# Antibody Fv variants against a bacterial cytoplasmic protein

Target sequence: MFKDKTVAAEISALMLEIGAKLDNSVSLVQKSCDESELNTYRSAVGEIMGRMLIDIMNPIYKQHSELKPEQLS

Starting Fv, with heavy (HC) and light (LC) chains each numbered sequentially: VH: EVQLVESGGGLVQPGGSLRLSCAASGFTFSDYDMNWVRQAPGKGLEWVSWIKKDSDKIYYADSVKGRFTISRDNAKNSLSLQMNSLRDEDTAVYYCARSFTFAGLLLINVWGQGTTVTVSS VL: DIQMTQSPSSVSASVGDRVTITCRASQGINVYLAWYQQKPGKAPKFLIYAGVILVSGVPSRFSGSGSGTDFTLTISSLQPEDFATYYCLQDLRTPFTFGGGTKVEIK

This is the structural model for those sequences.
């Protein structure tokens, strides 16, 4: 995905930023809501994040392995 | 070189206490969440506890809640597990494990070699 | 709690064989499944996350598939260094739970 490394790097950075924000939103729900609401919300976030990882990020990193964060290696 | 080195295991009687330690090196400790995972002799892996990188959230397995306390000292690059009211079923190798959380995924990507806790009368 | 059931509990295989290991979750876990390899006396080694994504440095003969409740780890051509016990882990919600393990042994 994306032949241009500059575009790939920008989209990768965006995906990492969105991932961090989604993690923070799960933490907010965990602190502030009951277990039923947390489970429903976390499951929905899981669907979103799974699609981002498999369909966007992993294809970028297969083509531009140097962009893959060490933490996801 | 990224390393986790556990210590503090030993032989203890039921009802006793032990404190496990884990020394981290080769990475920025405060950027990662930390875990304890145990493995009873001849058995599978069991997740025990997790502590967020800034210590503002902690989880425990039901089997250890109220008896075990996880803590970390980011200034000393250390993780600890205080184990109280030990039972025979707590006998295991205890692994210190580093994880990175991304979108809820628990990427346990570095493990220590483990320290052995034996609870026996 | 989410229970993880691995099958088979053990498999005997020869070098070059295709080996398939399954893991089933007691409820839907989306793609929140990781695979680990463990050799005797050693700490586990991270193989796959999100059900399908290979960890860097893991040989391409390893692949993961599945989503929801049914997940598969496949070794396309078994090598001598692949004789080990394999564990799945669900990481959707606490308590995080491992499968019981699948021991891959030399035939």
């Amino acid at each position: 995905m994306f032949k241009d490394k500059t575009v790939a790097a920008e989209i990768s950075a965006l995906m990492l930023e969105i991932g961090a924000k989604l993690d923070n939103s799960v933490s907010l729900v965990q602190k502030s809501c009951d277990e039923s609401e947390l489970n429903t919300y976390r499951s929905a976030v899981g669907e979103i994040m799974g699609r981002m990882l498999i369909d966007i990020m992993n294809p970028i990193y297969k083509q531009h392995s140097e962009l893959k964060p060490e933490q996801l290696s | 070189e990224v390393q986790l080195v556990e210590s503090g295991g030993g032989l203890v009687q039921p009802g006793g206490s032990l404190r496990l330690s884990c020394a981290a090196s080769g990475f920025t400790f405060s950027d990662y969440d930390m875990n304890w995972v145990r493995q009873a002799p001849g058995k599978g892996l069991e997740w025990v506890s997790w502590i967020k990188k800034d210590s503002d959230k902690i989880y425990y397995a039901d089997s250890v809640k109220g008896r075990f306390t996880i803590s970390r000292d980011n200034a000393k690059n250390s993780l600890s597990l205080q184990m109280n009211s030990l039972r025979d079923e707590d006998t295991a190798v205890y692994y210190c494990a580093r994880s990175f959380t991304f979108a809820g995924l628990l990427l346990i990507n570095v493990w220590g070699q483990g320290t052995t806790v034996t609870v026996s009368s | 709690d989410i229970q993880m059931t691995q099958s088979p509990s053990s498999v005997s295989a020869s070098v070059g064989d295709r080996v398939t290991i399954t893991c089933r979750a007691s409820q839907g876990i989306n793609v929140y499944l990781a695979w680990y390899q463990q050799k005797p006396g050693k700490a586990p080694k991270f193989l796959i996350y999100a059900g399908v994504i290979l960890v860097s440095g893991v040989p391409s003969r390893f692949s993961g598939s599945g989503s929801g409740t049914d997940f598969t780890l496949t070794i396309s051509s078994l090598q001598p260094e692949d004789f080990a016990t394999y564990y799945c882990l669900q990481d959707l919600r606490t308590p995080f739970t491992f499968g019981g393990g699948t021991k891959v042994e030399i035939k």

All structures and effects on binding were computed, not measured.

## LC CDR2 and the tip of HC CDR3

Step 1 combined LC I53F and S56G, and ranked worse than the starting design, which remained the incumbent. LC I53 had rested against target L53 and N58, and LC S56 against target S73. The variant could not be placed reliably, so its contacts offered no explanation.

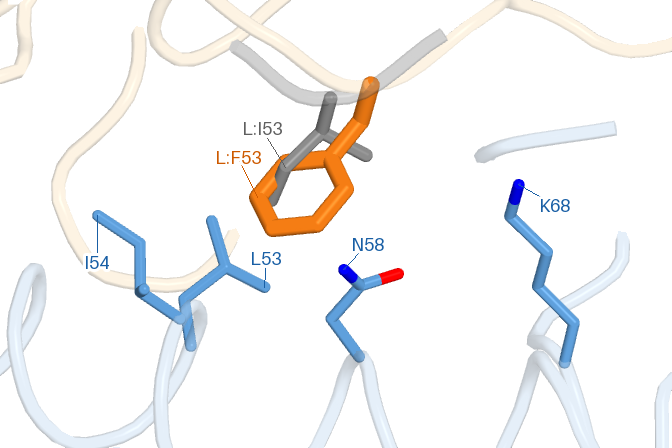
LC I53F near target L53, I54, N58 and K68, with the old side chain gray, the new one orange and target residues blue. Here and below, any dashes link polar atoms that lie close in one sampled model; the discussion ignores those that don't recur across predictions.

In step 2, HC G104D brought a predicted loss. The glycine backbone had hydrogen-bonded to target D23. Aspartate may have been repelled by that acidic residue, although the variant's modelled structure was too uncertain to tell.

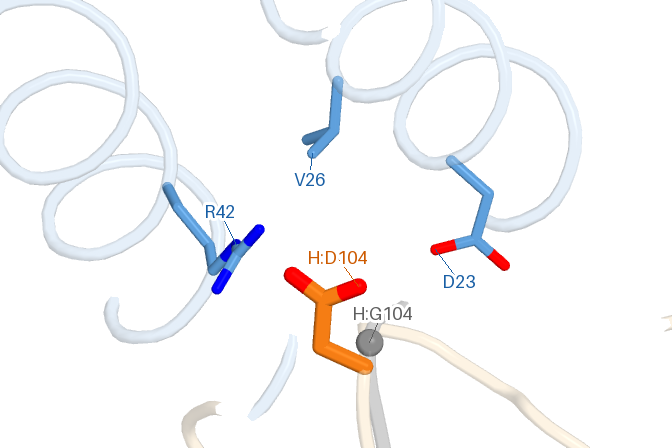
HC G104D beside target D23, V26 and R42.

Step 3, HC A103F, gave a large predicted gain and became the incumbent. Alanine had touched target M49 and made a backbone hydrogen bond to D23. Phenylalanine kept both and also reached target L16, G19, M52 and M57. The ring probably filled a hydrophobic pocket, outweighing the loss of an HC L107 contact and an LC Y49 hydrogen bond at target L72.

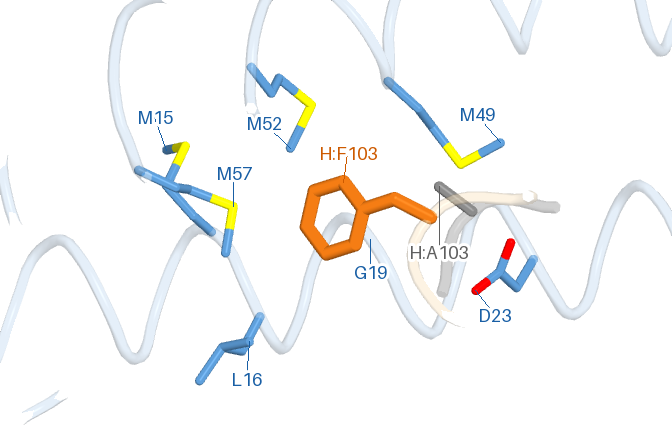
HC A103F among target L16, G19, D23, M49, M52 and M57.

## LC CDR1, LC position 50 and HC CDR3

Step 4 paired LC N30K with A50W, and predicted binding was sharply reduced. LC N30 had lain against target E47, and LC A50 against target I54. Tryptophan may have been too bulky, but no dependable structure emerged and neither mutation was tested alone.

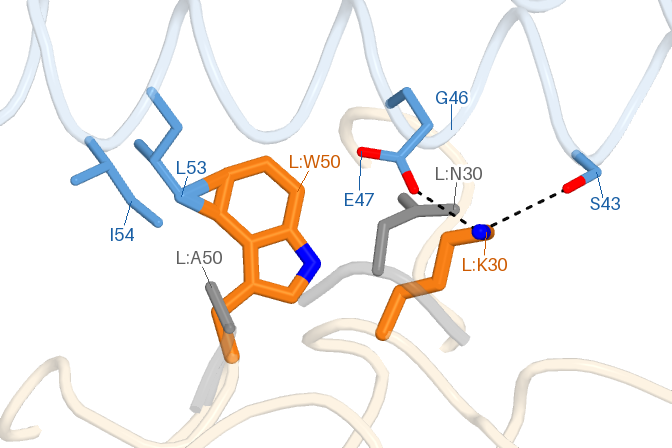
LC N30K and A50W near target G46, E47, L53 and I54.

With HC N109T in step 5, predicted binding was essentially unchanged, and the incumbent stayed. Both side chains only grazed target Q71, suggesting a minor role for this position. The backbone hydrogen bonds from HC F103 and G104 to target D23 also disappeared from the model, with no evident cost.

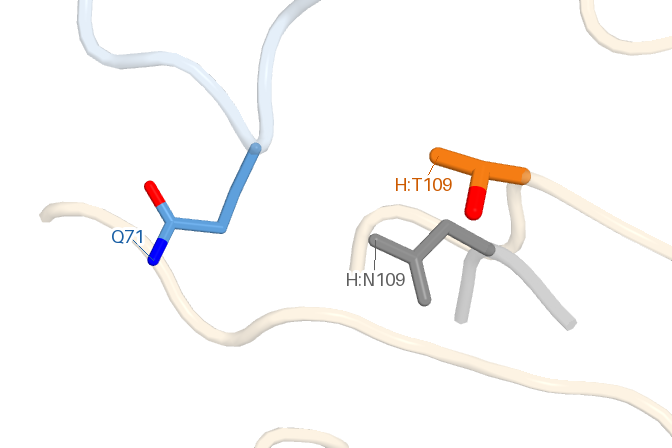
HC N109T next to target Q71.

HC F103S, in step 6, was computed to be strongly unfavorable. Of the ring's partners, serine retained only target M49, and HC positions 103 and 104 lost their backbone hydrogen bonds to target D23. A small polar side chain presumably left the pocket mostly empty.

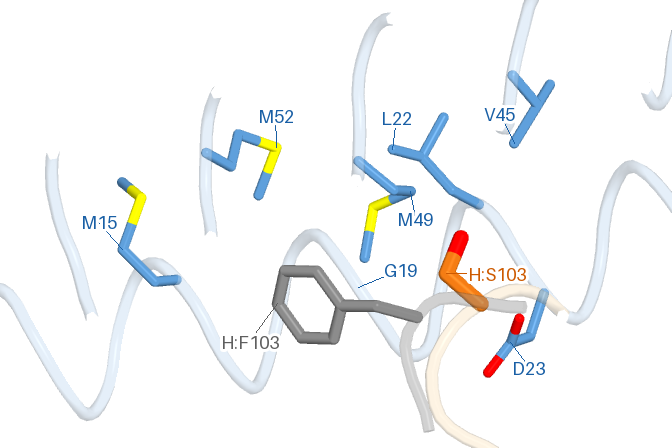
HC F103S with target M15, G19, D23, M49 and M52.

Step 7 introduced HC L105V and LC A50R, for a large predicted loss. Valine gave up leucine's marginal contact with target L53. Arginine exchanged alanine's contact with target I54 for one with G50 and a hydrogen bond to the G46 backbone. LC V31 and V52 also left target I54. New hydrogen bonds apparently did not repay the lost nonpolar packing, though neither mutation could be blamed individually.

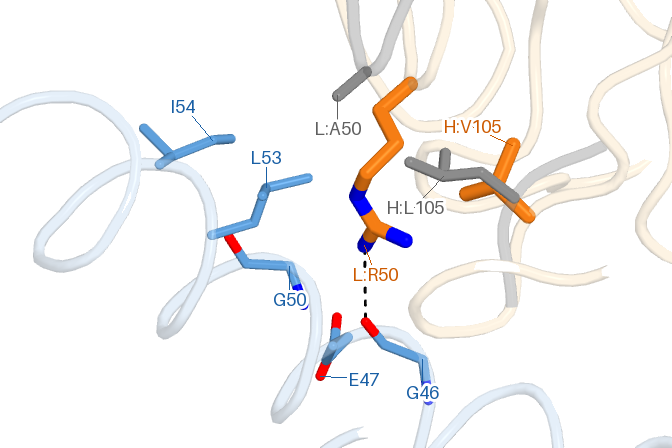
LC A50R and HC L105V near target G46, G50, L53 and I54.

In step 8, LC N30I improved predicted binding and was carried forward. Isoleucine kept the contact with target E47 and added G46, where the absence of a side chain may let a nonpolar group sit close to the helix. Elsewhere, target R42 gained a hydrogen bond with the HC G104 backbone and a contact with LC Y32, while LC R93 hydrogen-bonded to target S43.

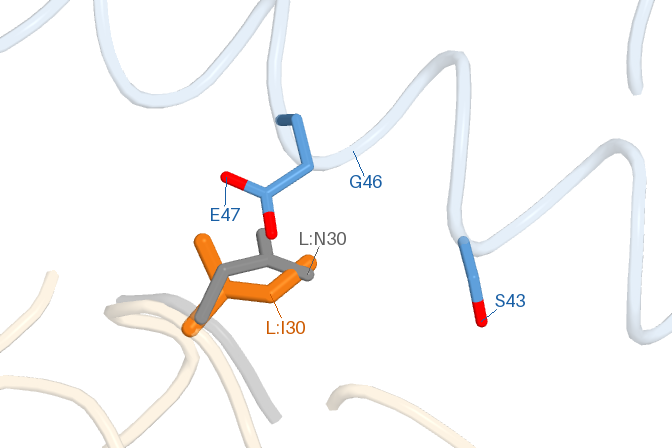
LC N30I alongside target S43, G46 and E47.

## HC position 104 and HC CDR2

Step 9, HC G104N, ranked worse than the incumbent. Glycine had bonded through its backbone to target D23 and R42. Asparagine kept the first bond, reached R42 with its side chain instead and touched target M49. However, HC F102 lost target L53 and LC Y32 lost target R42, suggesting that the added side chain disturbed neighboring packing.

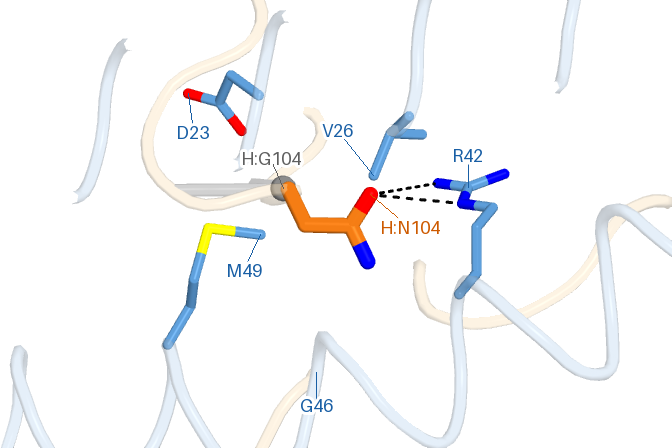
HC G104N with target D23, R42, G46 and M49.

Step 10 joined HC K52L to G104N, a pair predicted to be tolerated but not adopted. Leucine traded lysine's hydrogen bond to target S27 for contact with Q30, and HC D54 formed a salt bridge with target K31. Asparagine kept both backbone bonds and engaged target R42 further, but the packing losses of step 9 recurred. Comparison with that step suggested that K52L offset the cost of G104N.

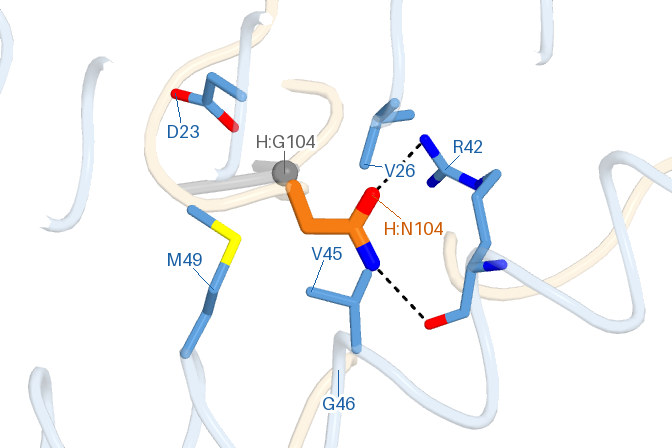
HC G104N among target D23, V26, R42, V45 and M49.

## LC CDR2 and the adjacent framework

In step 11, LC Y49N and L54F were together computed to be favorable, and both entered the incumbent. Asparagine gave up tyrosine's contact with target L72. Whereas LC L54 had only brushed target K68, phenylalanine lay against target L53, M57, N58, Y61, K68 and L72. The loop appeared to shift, as the LC G51 backbone bonded to target N58 and LC V52 moved from target I54 to L53. Burial of the ring was a plausible cause, but removing the tyrosine may also have mattered.

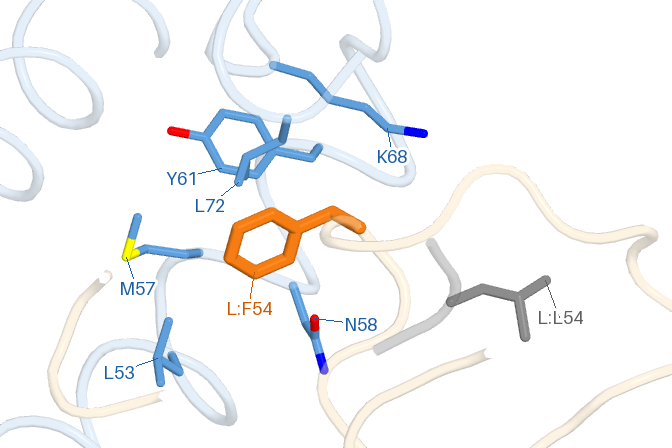
LC L54F near target L53, M57, N58, Y61, K68 and L72, with the old binder superimposed on the new pose.

## The CDR3 loops and HC CDR2

Step 12 applied HC G104N to this incumbent, and predicted binding was reduced. A side-chain hydrogen bond again replaced the backbone bond to target R42. Asparagine pressed against target R42 and M49 while LC Y32 lost its R42 contact, so the two binder residues may have competed for space.

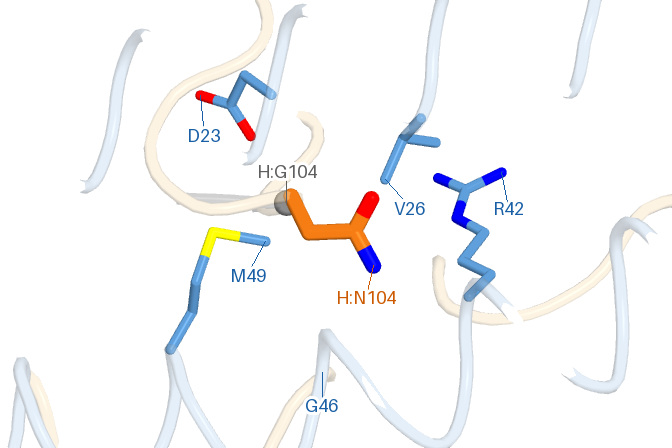
HC G104N beside target D23, V26, R42 and M49.

Step 13, HC D56N with F103R, was predicted to be severely damaging. Asparagine lost aspartate's salt bridge to target K31. Arginine formed one with target D23 but lacked the ring's contacts with M52 and M57, and HC G104 lost both backbone hydrogen bonds. A charge probably suited the hydrophobic pocket poorly, although either mutation could have contributed.

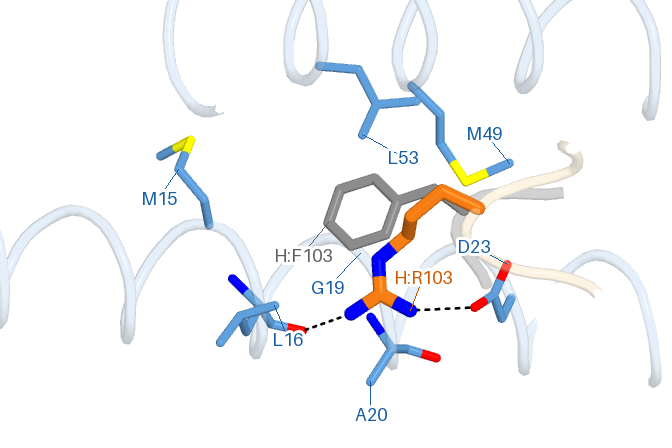
HC F103R among target L16, G19, D23, M49 and L53.

LC R93K left predicted binding about the same in step 14 and was not kept. Arginine had hydrogen-bonded to target S43 and the N39 backbone, whereas lysine scarcely reached N39. Those bonds evidently added little, perhaps because water could replace them.

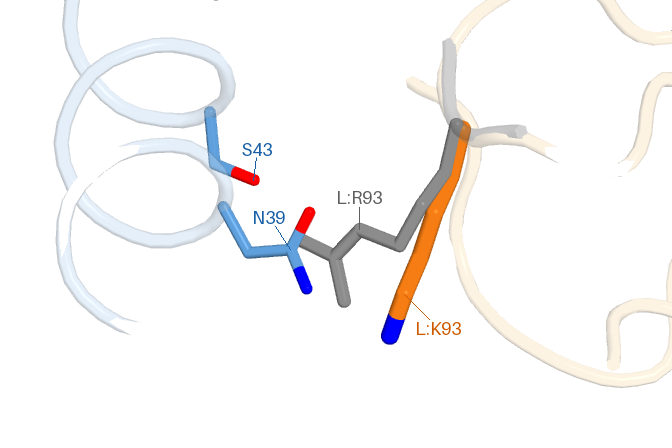
LC R93K near target N39 and S43.

In step 15, HC F103Y ranked about level with the incumbent, which was retained. Tyrosine preserved most of the pocket contacts, exchanging target L16 for M15 and hydrogen-bonding to the M15 backbone. The aromatic ring seemed to be what mattered, with no net benefit from the hydroxyl.

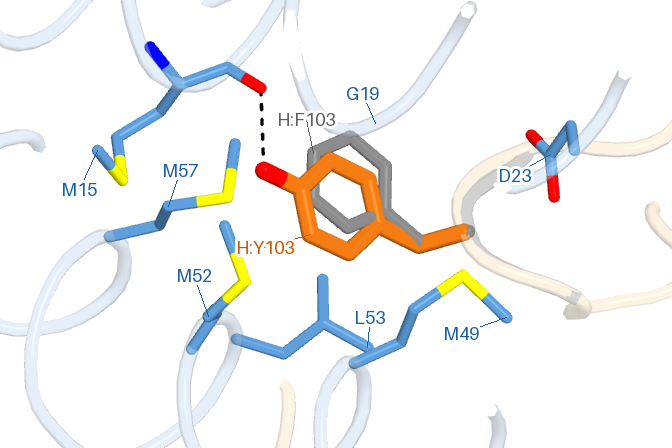
HC F103Y with target M15, G19, D23, M49, M52 and M57.

## The whole interface

The best design was the incumbent from step 11, carrying HC A103F and LC N30I, Y49N and L54F. It ranked far better than the start, and its interface was predicted with confidence.

Final sequence: VH: EVQLVESGGGLVQPGGSLRLSCAASGFTFSDYDMNWVRQAPGKGLEWVSWIKKDSDKIYYADSVKGRFTISRDNAKNSLSLQMNSLRDEDTAVYYCARSFTFFGLLLINVWGQGTTVTVSS VL: DIQMTQSPSSVSASVGDRVTITCRASQGIIVYLAWYQQKPGKAPKFLINAGVIFVSGVPSRFSGSGSGTDFTLTISSLQPEDFATYYCLQDLRTPFTFGGGTKVEIK

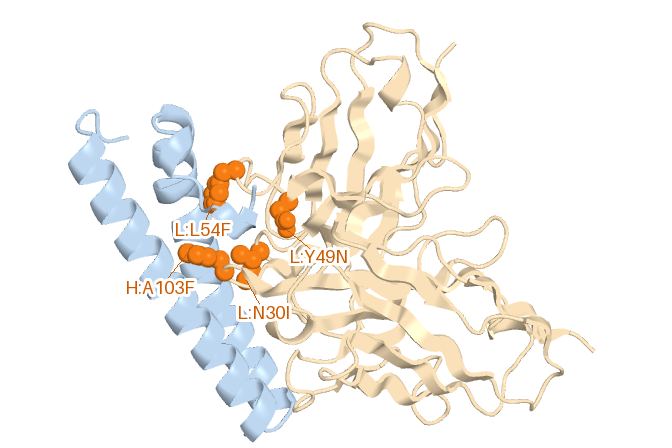
The final complex, with the target pale blue, the binder pale orange and side chains that differ from the start as orange spheres.

Above all, the predictions favored an aromatic residue, phenylalanine or tyrosine, at HC 103 in the pocket around target G19, M49, M52 and M57. Beside it, they favored glycine at HC 104, its backbone bonded to target D23 and R42. On the LC, they preferred nonpolar isoleucine at position 30, against target G46 and E47, and phenylalanine at position 54, against target M57, Y61 and L72, tested only together with LC N49. Conservative mutations at HC 109 and LC 93 made little difference.

The predictions disfavored small residues at HC 103, and aspartate or asparagine as lone mutations at HC 104. Variants with arginine at HC 103, bulky residues at LC 50 or phenylalanine at LC 53 also ranked worse, although each carried a second mutation. Overall, this target's modelled preference was for well-fitted nonpolar side chains over extra polar bonds gained at the expense of packing.